# Designing a minibinder for pathogenesis-related protein 1

A tryptophan stands out on one strand of this binding site, with methionines, histidines and acidic residues in the surrounding helices and loops. The target is pathogenesis-related protein 1 from flowering plants, and its partner is a 92-residue minibinder.

Target sequence: MKIFNSSQNLFLAITFFLVLIVHLKAQDSPQDFLAVHNRARAEVGVGPLRWDEKVAAYARNYANQRKGDCAMKHSSGSYGENIAWSSGSMTGVAAVDMWVDEQFDYDYDSNTCAWDKQCGHYTQVVWRNSERLGCAKVRCNNGQTFITCNYDPPGNWVGEWPY

Starting binder: MKKKRIPSQSFYGFVFYDENGDVKYIAAVTASPFEDNVFNVKIYEVINGELKKVEDEKVKIKTKRVELPPGILSEEEKKELEEKIKEILKEL

The predicted pose of the binder on its target:
């Protein structure tokens, strides 16, 4: 028998629902960034990334530096890096999904990208030798969005296959 | 030869909203790594939080004019995107 009394069950349901609502609305949590990365990695037989607080702190610090101008500039560090800008609202999940969509422009057999396309966001997402992930999203002062993910070890070495 | 990484390119997401204030489209604009004034434009429709790519266009810009072909964006949305691409060009 799972029902003890109506007030205890209602309290547990409300607290569970509140936690679930927060998670569903965020789509920018470490778990959200990891899930979309690791889904793409699993599709190509590559091991999962894990969240790393040192890499994440780097990403947060850089994203905060961008809040004032929202400029699409890569940081000068040694991590692999994917960045995205949005004119308005954009979730971290959406940014990663669009990076992963570059897979349809990527030719694995030749390790090339379709002419005048970019595949470098996708290849970094699925880079076999990258192990650690850290991402951040900021809403810039002008209402735009800046999203960054950093990868350690870095990927996208010229001449090397991602997987 | 010294080991090098592939340079990353800019990723610009232009967001269009429906009447309820929810995201309706995202236009992802990326510059060519090889040719100035060449952009790729992918339009994603957002349905229940999921993205569906509905257009994928290569745009070559020769005279500071940006003219997107007919597509899923309204004429107003298309003009807005064209102006935003021009802003990116001024930064390049």
């Amino acid at each position: 028998m799972k029902i003890f009394n109506s007030s205890q069950n209602l309290f547990l349901a409300i607290t569970f629902f509140l936690v679930l609502i927060v998670h569903l609305k965020a789509q920018d949590s470490p778990q959200d960034f990891l899930a979309v990365h690791n889904r793409a990695r699993a599709e190509v037989g590559v091991g999962p990334l894990r969240w790393d607080e040192k890499v994440a702190a780097y990403a947060r610090n850089y994203a905060n530096q961008r809040k004032g101008d929202c400029a699409m500039k890569h940081s000068s560090g040694s991590y692999g890096e994917n960045i995205a800008w949005s004119s308005g609202s954009m979730t971290g999940v959406a940014a990663v999904d669009m990076w992963v969509d570059e897979q349809f422009d990527y030719d694995y057999d030749s390790n090339t990208c379709a002419w005048d396309k970019q595949c470098g966001h996708y290849t970094q997402v699925v880079w076999r030798n990258s192990e650690r992930l850290g991402c951040a999203k900021v809403r810039c002062n002008n209402g735009q969005t800046f999203i960054t993910c950093n990868y350690d070890p870095p990927g996208n070495w010229v001449g090397e296959w991602p997987y | 030869m010294k080991k090098k990484r592939i340079p990353s390119q800019s990723f610009y997401g232009f967001v269009f909203y429906d009447e309820n204030g929810d995201v309706k489209y995202i236009a992802a604009v990326t510059a060519s790594p090889f040719e100035d004034n060449v952009f790729n434009v992918k339009i994603y429709e957002v349905i229940n939080g999921e993205l569906k790519k509905v257009e994928d266009e290569k745009v070559k810009i020769k005279t500071k004019r940006v003219e997107l072909p007919p597509g899923i964006l309204s004429e107003e949305e298309k003009k807005e995107l064209e102006e935003k691409i021009k802003e990116i060009l001024k930064e390049l």

All structures and binding changes here are computed predictions, unconfirmed by measurement. Each mutant makes one substitution in the reference, the best binder so far.

## 1. Y17H

Should we expect Y17H to leave binding intact, or change it? Change it, for the worse, by prediction. On the binder's first strand, Y17 hydrogen-bonds to the backbone of target S89. Histidine finds no lasting contact, probably because it cannot reach as far.

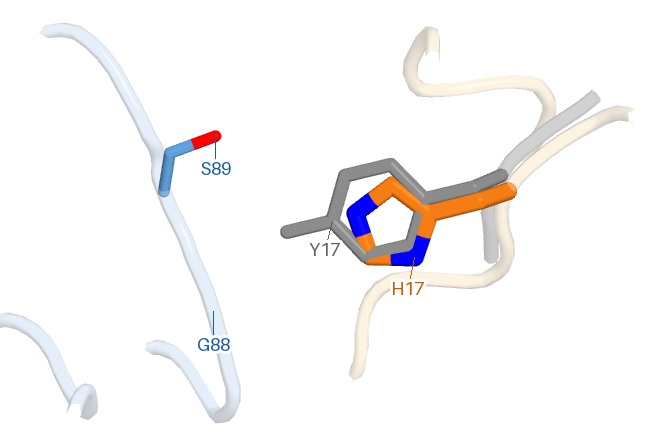
Y17H beside target G88 and S89, with the old side chain gray, the new one orange and target residues blue. The close-ups each come from a single predicted structure, whose polar contacts are dashed; the discussion ignores those that don't recur across predictions.

## 2. R5Q

In predicted binding, is R5Q an improvement or a regression? Neither; it performs on par. Binder loop residue R5 hydrogen-bonds to the backbone of target Y79 and rests against P154, N156 and W157. Glutamine keeps target W157 and bonds to the G155 backbone instead, which may compensate. The reference keeps R5.

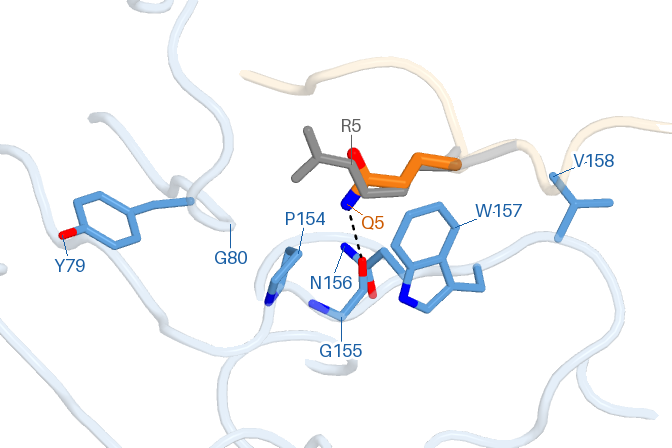
R5Q among target Y79, P154, G155, N156 and W157.

## 3. P7S

How should P7S rank in modelled binding? Level with the reference, so P7 stays. Neither residue holds a target contact from this binder loop, which plausibly explains the tolerance.

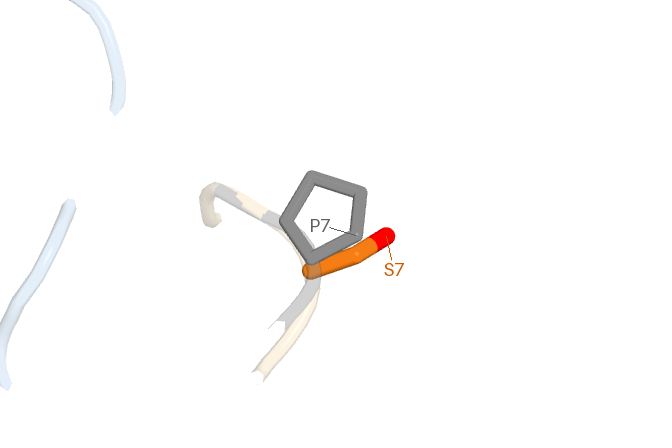
P7S, with no target residue near enough to draw.

## 4. A28K

Is A28K expected to preserve binding, or change it? Change it, for the better. On the binder's second strand, alanine only grazes target M98. Lysine lies against that methionine, hydrogen-bonds to its backbone and forms a salt bridge with target E102. A long carbon chain with a positive tip seems well suited to this partly greasy, partly acidic helix. The mutant becomes the reference.

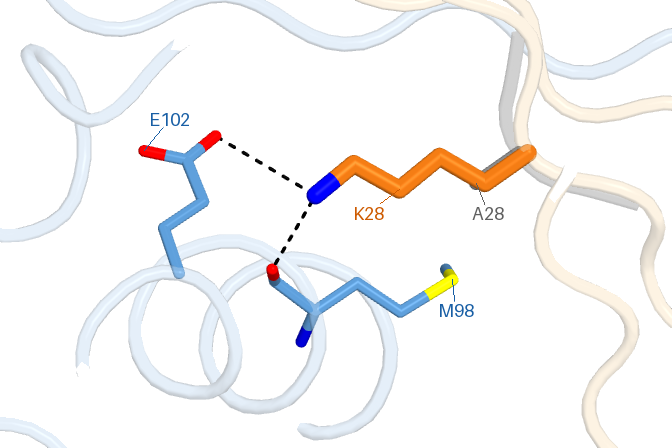
A28K beside target M98 and E102.

## 5. Y12G

For computed binding, is Y12G an improvement or a regression? An improvement. The binder's first-strand tyrosine leans on target M72 and W85, which glycine scarcely reaches. However, binder I72 now meets target K73, and binder L73 meets target M72. Removing the ring may let their loop settle closer. Y12G joins A28K in the reference.

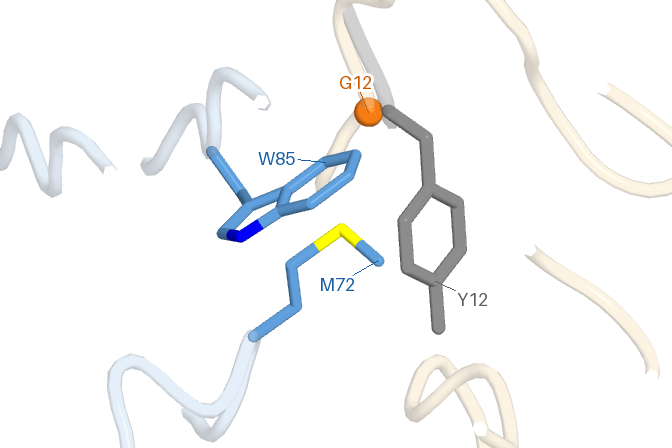
Y12G beside target M72 and W85.

## 6. K42Y

Where does K42Y rank in predicted binding? Level with the reference. On the binder's third strand, a salt bridge to target D105 gives way to hydrogen bonds with target D105 and K117. The exchange appears even, and K42 stays.

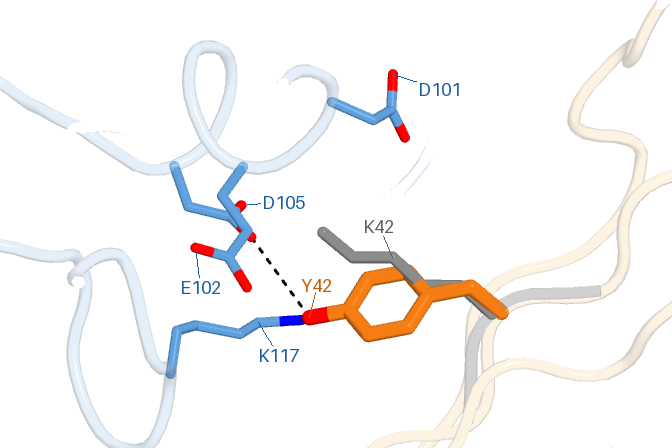
K42Y with target D101, E102, D105 and K117.

## 7. F11Y

Should we expect F11Y to leave binding intact, or alter it? Alter it, for the worse, in the model. Binder F11, on the first strand, pairs its backbone with target I83 and W85, while its ring nestles among A84, M90, A95, M98, W99 and H121. Tyrosine loses these contacts and merely brushes target M72 and W85. The largely nonpolar pocket probably cannot accommodate the added hydroxyl.

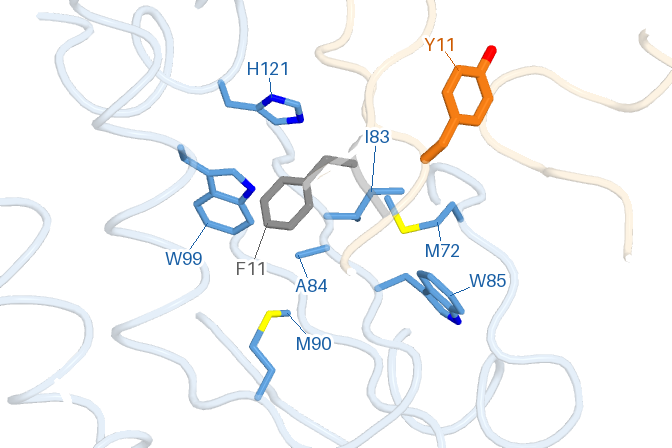
F11Y with target M72, I83, A84, W85, M90, W99 and H121.

## 8. F11A

Is F11A a predicted improvement or regression in binding? A regression. Alanine keeps the backbone bond to target W85 but loses the one to I83, along with all the ring's packing. Strand pairing alone seems a poor substitute for filling the pocket.

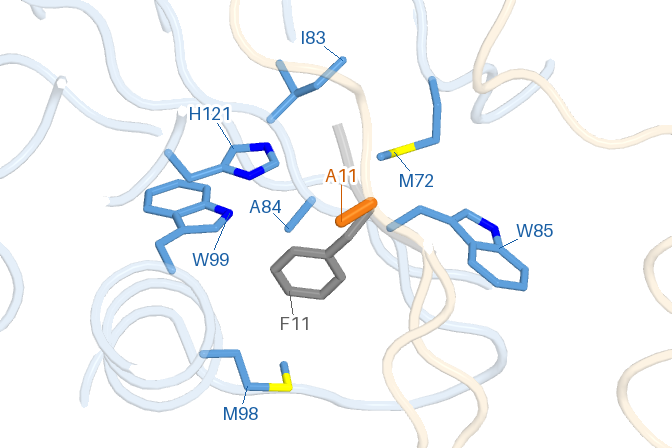
F11A with target I83, A84, W85, M98, W99 and H121.

## 9. F11E

How should F11E rank in computed binding? Far below the reference. Of phenylalanine's contacts, glutamate retains only the backbone bond to target W85 and packing against H121, and it brings negative charge near target E102. Repulsion and the cost of burying a charge likely compound the lost packing. F11 stays.

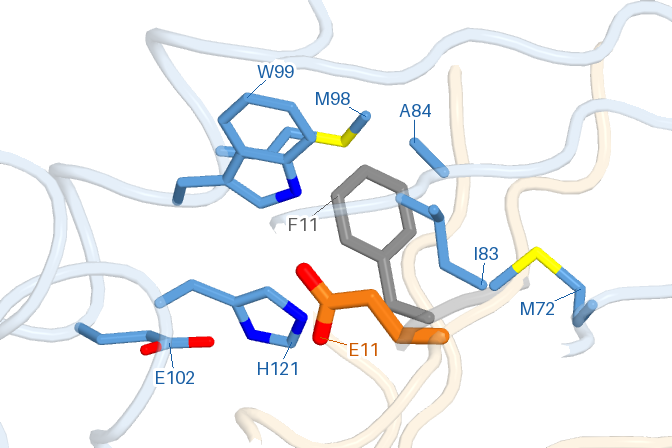
F11E with target A84, M98, W99, E102 and H121.

## 10. S32D

Is S32D expected to leave binding intact, or change it? Change it, for the worse. Binder loop residue S32 hydrogen-bonds to target D116. Aspartate hardly engages that residue, and binder F34 loses its contact there too. The two acids probably repel, so the reference keeps serine.

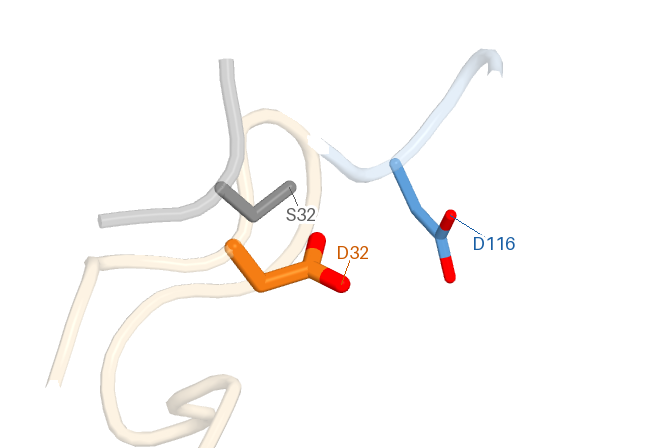
S32D beside target D116.

## 11. Y44D

In modelled binding, is Y44D an improvement or a regression? A large regression. On the binder's third strand, Y44 lies against target M98 and D101 and hydrogen-bonds to the latter. The mutant complex cannot be placed reliably, so its contacts are unknown. Replacing a ring with an acid beside target D101 is a plausible cause.

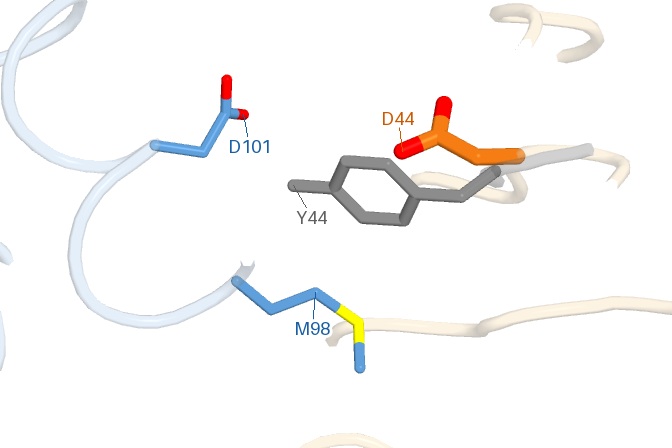
Y44D laid onto the earlier design's pose, beside target M98 and D101.

## 12. T30Y

Where should T30Y rank in predicted binding? Far below the reference. Threonine on the binder's second strand just skims target Q118. Tyrosine packs against it, but binder L73 loses target M72 and binder K78 loses target W85. The bulky ring may shift the binder, gaining locally at a wider cost.

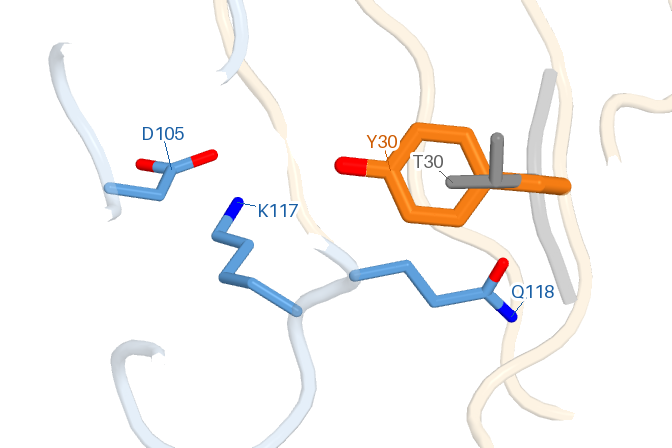
T30Y with target D105, K117 and Q118.

## 13. S8D

Should we expect S8D to preserve binding, or change it? Change it, for the better, by prediction. Binder loop residue S8 rests on target H74. Aspartate keeps that contact, bonds to the histidine through its own backbone, and both touches target E81 and hydrogen-bonds to its backbone. These gains apparently outweigh having like charges close together. S8D enters the reference.

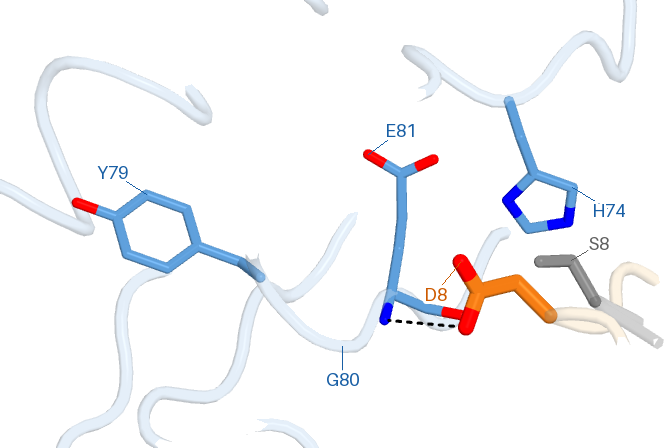
S8D with target H74, Y79, G80 and E81.

## 14. E67D

For computed binding, is E67D an improvement or a regression? Neither; it matches the reference. Neither acid engages the target steadily from this binder loop, so shortening the side chain probably matters little. E67 stays.

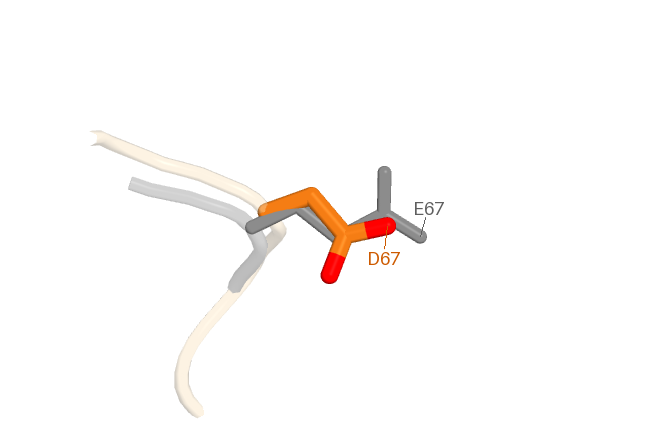
E67D, with no target residue within drawing range.

## 15. T63G

How should T63G rank in modelled binding? Far below the reference. This binder loop position has no stable target contact before or after, yet binder D8 loses its hydrogen bonds to target H74 and E81. Local contacts do not explain the result, though glycine's flexibility might unsettle the fold. T63 stays.

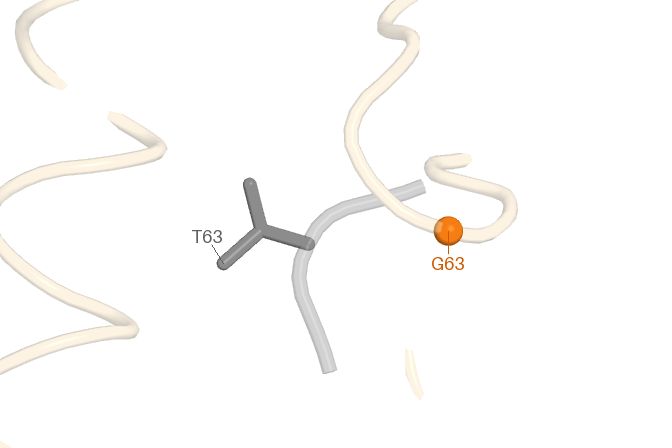
T63G, with the old binder laid onto the new pose and no target residue close enough to draw.

## What this target wants

The best design carries S8D, Y12G and A28K, and its predicted binding is far better than the starting binder's, with a confidently modelled interface.

Final binder: MKKKRIPDQSFGGFVFYDENGDVKYIAKVTASPFEDNVFNVKIYEVINGELKKVEDEKVKIKTKRVELPPGILSEEEKKELEEKIKEILKEL

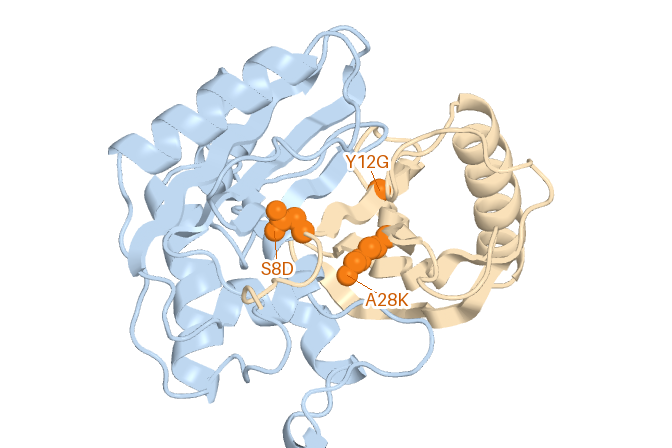
The final complex, with the target pale blue, the binder pale orange and the substituted side chains as orange spheres.

The predictions favor a first binder strand that pairs with target I83 through S87, with phenylalanine at position 11 filling the nonpolar pocket and tyrosine at 17 reaching target S89. At binder position 12, glycine is preferred to tyrosine.

Facing target M98 and its acidic neighbors, they favor side chains that combine packing with a polar tip, as binder K28 and Y44 do. In the binder's loops, they favor hydrogen bonding from aspartate at 8 and neutral serine at 32, while positions 5, 7, 42 and 67 tolerate the alternatives tried.

The predictions disfavor acids at binder positions 11, 32 and 44, removing or hydroxylating the ring at 11, a bulky ring at 30, and glycine at 63, even though that position lies away from the interface.